# Fitting an antibody to a BNR/Asp-box repeat protein

How should an antibody meet a surface where arginines and an aspartate lie among tryptophan, methionine and glycine-rich loops? Charged groups need partners to make up for the water they lose, while nonpolar patches need side chains that fit. This is the problem posed by our target, a BNR/Asp-box repeat protein from Bacteroidales, or possibly one domain of it.

Target: MPQLVTCGSEFLRINAQKNSIEYSSNGGRTWHNRFCMSSVGTFRDLLVMGADLFAATSKGLYWSRNGGATWVTRYNNSAVGEFQTLATDGAVLLAGTSKGLFASRNQGMTWERRR

Starting antibody Fv: VH: EVQLVQSGPELKKPGASVKVSCKASGYTFTHTYINWVRQAPGQGLEWMGWIRVANGEPTYADDFKGRFVFSLDTSVSTAYLQISSLKAEDTAVYYCERSSPTSNWGQGTLVTVSS VL: DIQVTQSPSSLSASVGDRVTITCITSTDIKHALNWYQQKPGKVPKLLISGADKLQPGVPSRFSGSGSGTDFTLTISSLQPEDVATYYCLQLYSEFDTFGQGTKVEIK

Every structure and outcome here is a model's prediction, with nothing measured in a laboratory. Numbering is sequential along each chain, and antibody residues are marked VH or VL. Each mutant is made from and compared with the baseline, the best design so far.

## 1. VH H31G and VL H31F

Problem: What happens when the CDR-H1 histidine loses its side chain and the CDR-L1 histidine becomes phenylalanine?

Solution: Predicted binding is far weaker. In the baseline, VH H31 rests against target G50 and VL H31 against target M37. Phenylalanine often suits methionine, but the mutant cannot be placed reliably, so the contacts do not explain the loss.

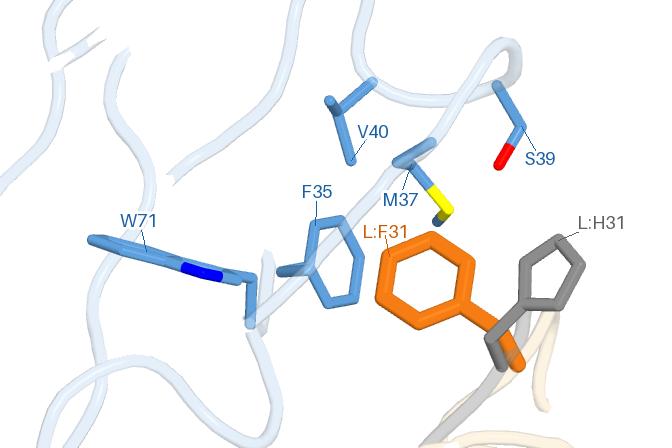
VL H31F, laid onto the baseline pose near target M37, S39 and W71, with the old side chain gray, the new one orange and target residues blue. Dashes in these pictures mark polar contacts in a single prediction; only those that persist from model to model count as bonds in the text.

## 2. VL L91P and VL Y92F

Problem: Can CDR-L3 accept a proline and give up the neighboring hydroxyl?

Solution: The pair is predicted to be highly deleterious. VL L91 originally meets target T70, while VL Y92 covers target V72 and hydrogen-bonds to T73. Proline may distort the loop, and phenylalanine cannot make that bond, but no dependable pose emerges to test either idea.

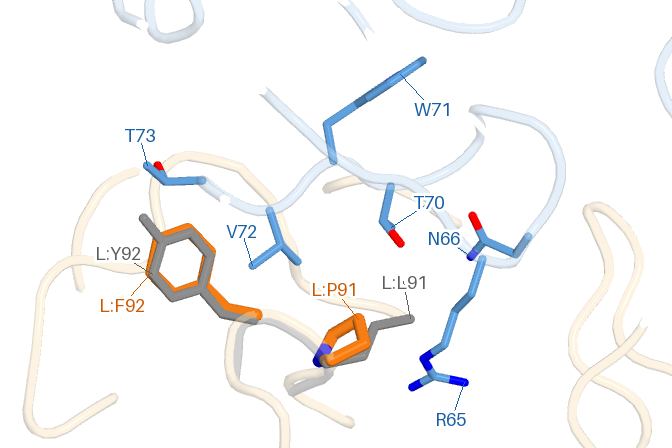
VL L91P and Y92F near target T70, V72 and T73.

## 3. VL K30E and VL L91I

Problem: What follows from reversing a CDR-L1 charge and moving a side-chain branch in CDR-L3?

Solution: This mutant is a better predicted binder and becomes the baseline. The old lysine lies against target S39. VL E30 instead reaches the strand carrying target V72 and T73, hydrogen-bonding to the backbone and side chain of T73. VL I91 keeps target T70 and adds R65. These gains plausibly outweigh losses elsewhere, including the VH S99 hydrogen bond to target R65, though neither mutation is tested alone.

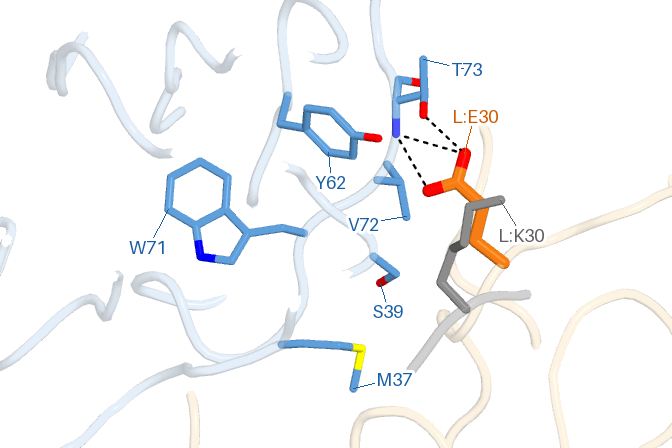
VL K30E near target S39, V72 and T73.

## 4. VL A32P and VL S93G

Problem: How does the design respond to a stiffer CDR-L1 and a more flexible CDR-L3?

Solution: The changes are predicted to weaken binding. VL P32 presses on target T70 and V72, which alanine only grazes, and the VL G93 backbone hydrogen-bonds to target R65, which serine only skims. However, VL E30 loses its packing against target V72 and T73, so the new contacts may come at a neighbor's expense.

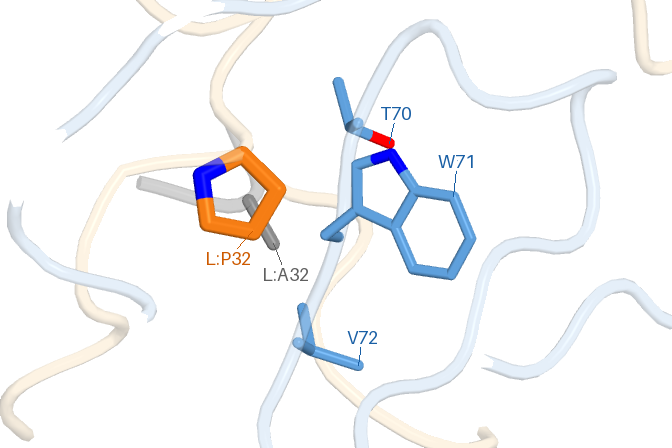
VL A32P beside target T70, W71 and V72.

## 5. VH T28S and VL G50S

Problem: What do serines in CDR-H1 and CDR-L2 contribute?

Solution: Together they are predicted to be neutral, and the baseline stays. VH S28 meets target G8 as threonine does. Where glycine only brushes target T70, VL S50 hydrogen-bonds to it and to the A69 backbone. Such bonds may merely replace bonds to water.

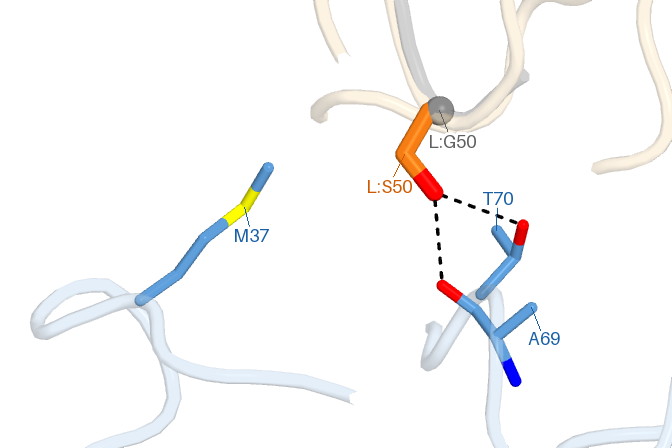
VL G50S near target A69 and T70.

## 6. VH S100T and VL A32T

Problem: Is there room for threonine in both CDR-H3 and CDR-L1?

Solution: The result is a much poorer predicted binder. In the baseline, VH S100 sits lightly by target N66, and VL A32 by target T70 and V72. Branched side chains might crowd these spots or strain the loops, but the mutant's placement is too uncertain to tell.

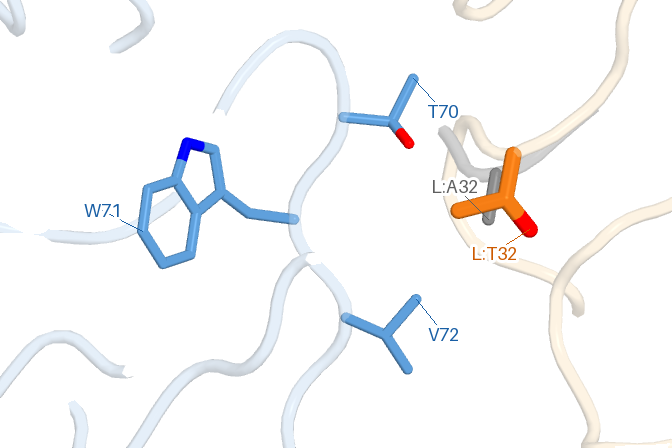
VL A32T beside target T70, W71 and V72.

## 7. VH S100D and VL E94T

Problem: What if CDR-H3 gains an acid while CDR-L3 loses one?

Solution: The exchange is predicted to be very harmful. VH D100 gains a hydrogen bond to the target G67 backbone. But VL E94 forms a salt bridge with target R74, and the short, uncharged threonine holds no lasting contact. Losing that bridge is a likely cost, although VH P101 also slips from target N66.

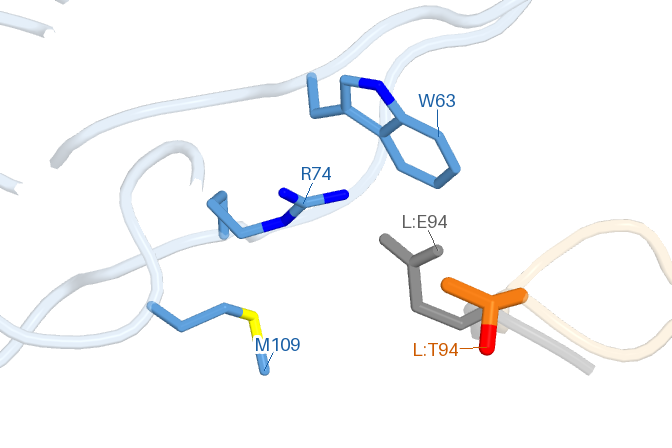
VL E94T near target W63, R74 and M109.

## 8. VH Y33F and VH W50Y

Problem: Are the aromatic rings in CDR-H1 and CDR-H2 interchangeable with similar ones?

Solution: The swaps are predicted to be harmless but bring no gain, so the baseline stands. VH F33 gives up tyrosine's hydrogen bond to target D52 and picks up W63. VH Y50 loses target W63 while keeping R65. One ring may be covering for the other.

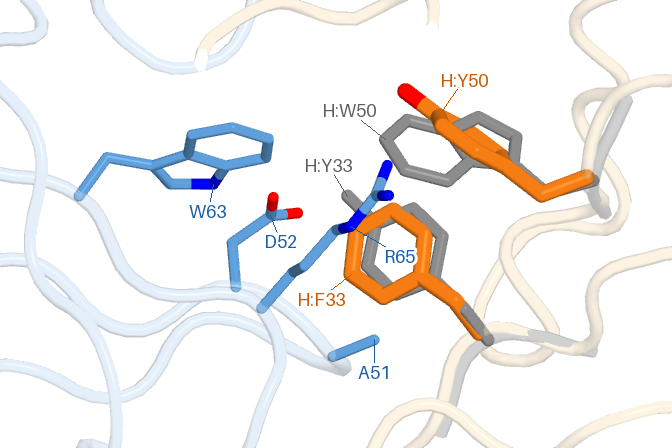
VH Y33F and W50Y near target A51, D52, W63 and R65.

## 9. VH P101F and VL A32T

Problem: How does a CDR-H3 phenylalanine fare alongside threonine in CDR-L1?

Solution: Binding is predicted to weaken greatly. VH P101 nestles against target R34, N66, G67 and A69. Phenylalanine keeps R34 and A69 and forms a backbone hydrogen bond with N66, but leaves G67. VL T32 touches the target only lightly, and VL E30 loses target V72. Since VL A32T also appears in mutant 6, it is as much a suspect as the missing proline.

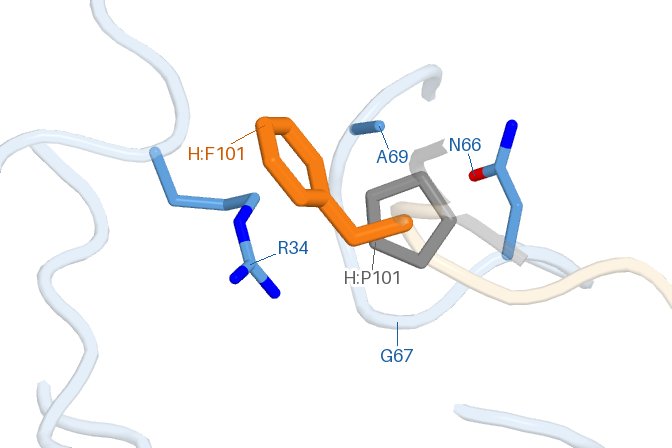
VH P101F near target R34, N66, G67 and A69.

## 10. VH T28L and VH S99Y

Problem: What is the effect of larger side chains in CDR-H1 and CDR-H3?

Solution: They are predicted to be deleterious. VH L28 still meets target G8. VH Y99 leans on target R65, which serine scarcely reaches, while VL I91 loses its contact with that arginine. The ring may be competing for occupied space.

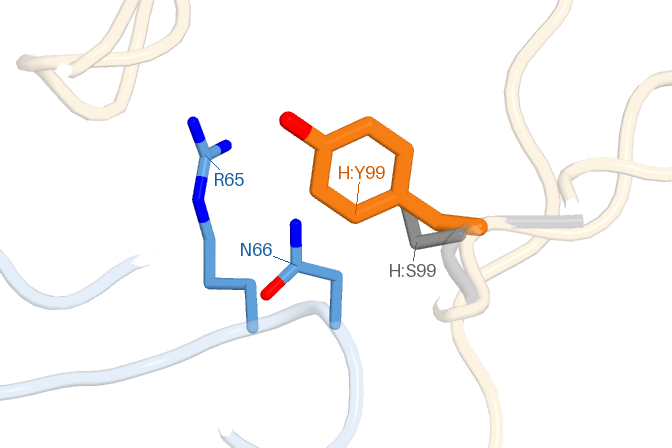
VH S99Y near target R65 and N66.

## 11. VH H31S and VH Y33H

Problem: What happens when CDR-H1 trades a histidine for serine and a tyrosine for histidine?

Solution: Predicted binding is stronger, and both mutations enter the baseline. VH S31 eases away from target G8. VH H33 keeps tyrosine's contacts with target A51 and R65 and its hydrogen bond to D52, and adds a bond to the A51 backbone. VH A54 also settles against target G50. The compact polar ring seems well matched here, though the serine may share the credit.

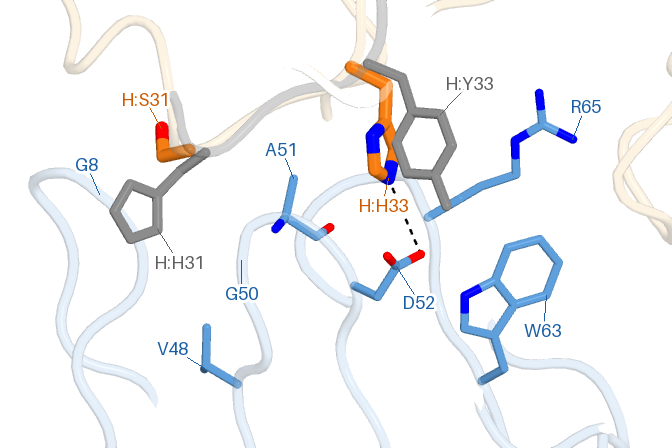
VH H31S and Y33H near target G8, A51, D52 and R65.

## 12. VH W50M and VL E94W

Problem: Can a tryptophan leave CDR-H2 if another replaces the CDR-L3 glutamate?

Solution: This mutant is a poorer predicted binder. VH M50 hardly reaches target R65 and loses tryptophan's contact with W63. VL W94 lies against target D52 and W63 but forfeits the R74 salt bridge, and VH R52 loses its own bridge to target D52. Nonpolar bulk appears a poor substitute for these charge pairs.

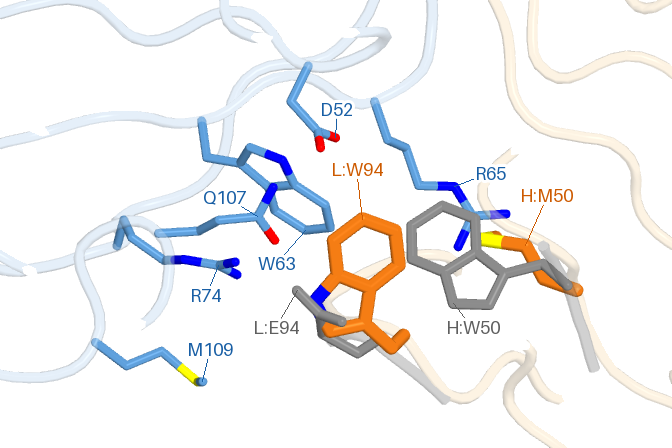
VH W50M and VL E94W near target D52, W63, R65 and R74.

## 13. VH R52N and VL I91T

Problem: How do smaller, neutral polar residues perform in CDR-H2 and CDR-L3?

Solution: Predicted binding is much weaker. VH R52 pairs with target D52 and meets Q107, despite lying near the like-charged R74. Asparagine only grazes D52. VL T91 loosens the contact with target T70, and VH W50 loses target W63 and R65. Any relief from repulsion seems too small to offset these losses.

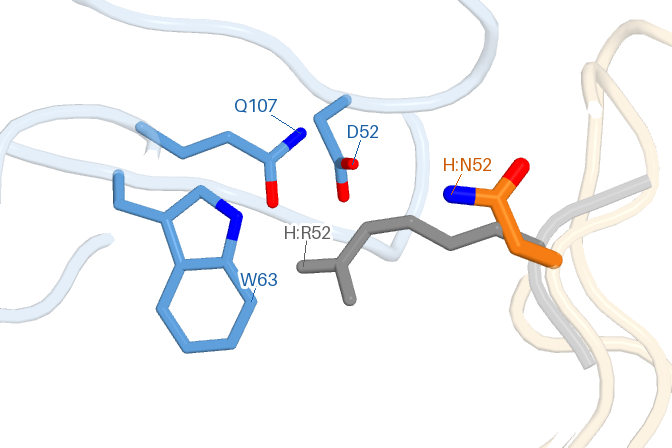
VH R52N near target D52, W63 and Q107.

## 14. VH S31F and VL E94D

Problem: What comes of adding a ring to CDR-H1 and shortening the CDR-L3 acid?

Solution: Predicted binding is about the same, and neither mutation is kept. VH F31 spreads over target C7, G8 and V48, well beyond serine's reach, but VH H33 loses its bond to the target A51 backbone. VL D94 leaves target W63 yet keeps the R74 salt bridge, suggesting that charge matters more than length here.

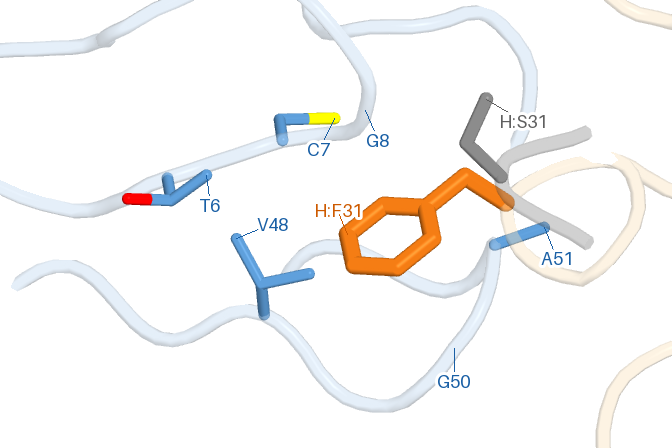
VH S31F near target C7, G8 and V48.

## 15. VH P101I and VL D96F

Problem: What do hydrophobic replacements in CDR-H3 and CDR-L3 do?

Solution: They are predicted to be severely harmful. The mutations remove the proline beside target N66 and G67 and the aspartate paired with target R65. Either altered loop shape or an arginine left without a polar partner could be responsible, but no trustworthy pose is available to decide.

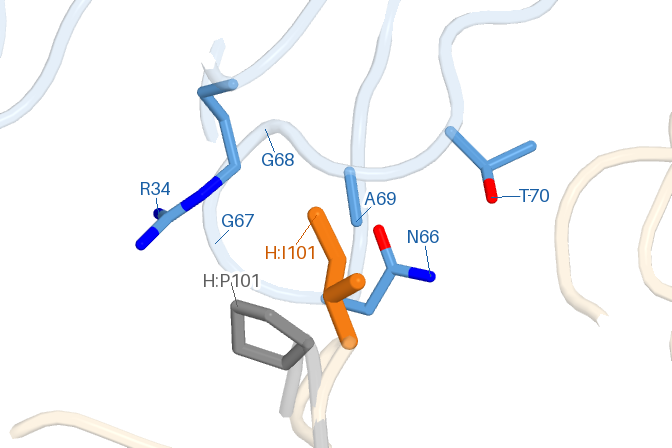
VH P101I, laid onto the baseline pose near target R34, N66, G67 and A69.

## 16. VH T32S and VL D96N

Problem: What results from trimming a methyl group in CDR-H1 and turning a CDR-L3 acid into an amide?

Solution: The pair is predicted to strengthen binding and is carried forward. VH S32, like threonine, only brushes target A51. VL N96 replaces the salt bridge to target R65 with a hydrogen bond. An amide may be cheaper to bury than a charge, but the contacts alone do not explain the gain, and the serine may contribute.

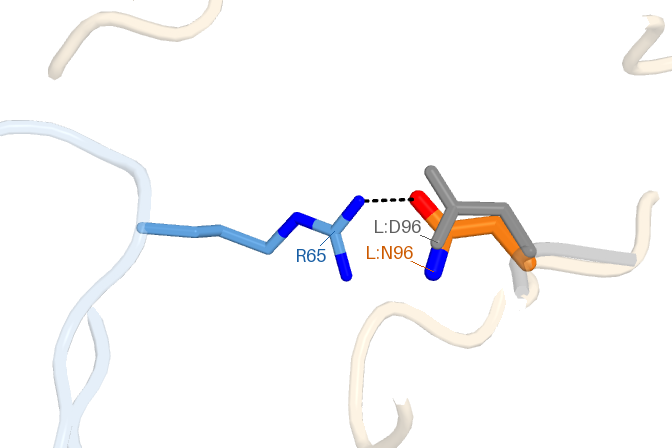
VL D96N beside target R65.

## What this target wants

Mutant 16 is the best design, a far better predicted binder than the start, with a confidently modelled interface. It carries VH H31S, T32S and Y33H, and VL K30E, L91I and D96N.

Final design: VH: EVQLVQSGPELKKPGASVKVSCKASGYTFTSSHINWVRQAPGQGLEWMGWIRVANGEPTYADDFKGRFVFSLDTSVSTAYLQISSLKAEDTAVYYCERSSPTSNWGQGTLVTVSS VL: DIQVTQSPSSLSASVGDRVTITCITSTDIEHALNWYQQKPGKVPKLLISGADKLQPGVPSRFSGSGSGTDFTLTISSLQPEDVATYYCLQIYSEFNTFGQGTKVEIK

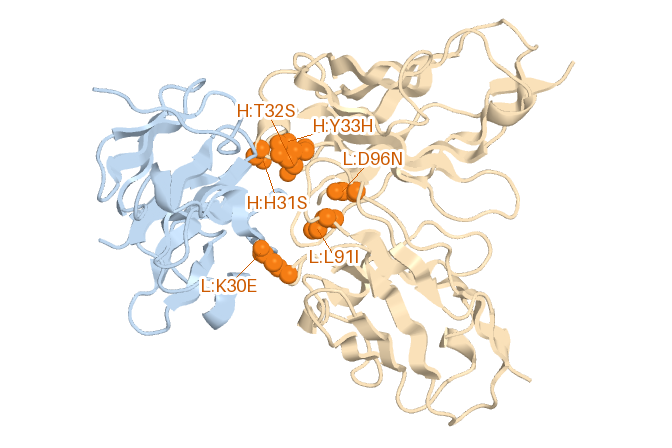
The whole final complex, with side chains that differ from the start shown as spheres.

The predictions favor surrounding target R65 with packing from VH H33, VH W50 and VL I91, and with hydrogen bonds from VH S99, VL N96 and the CDR-L3 backbone. A neutral amide serves at VL 96. Elsewhere they favor charge pairs: arginine at VH 52 for target D52, and either acid at VL 94 for target R74.

They also favor glutamate at VL 30 for target T73, a ring at VH 33, preferably histidine, and an aromatic residue at VH 50. The best design retains VH P101 against the target loop around G67, VL H31 on target M37 and VL Y92 on target V72. VH 31 accommodates serine or phenylalanine.

The predictions argue against breaking the salt bridges to target D52 and R74, introducing proline at VL 32 or 91, replacing VH P101, and enlarging VL A32, VH S99 or VH S100. Because every mutation comes with a partner, these preferences remain inferences about individual positions.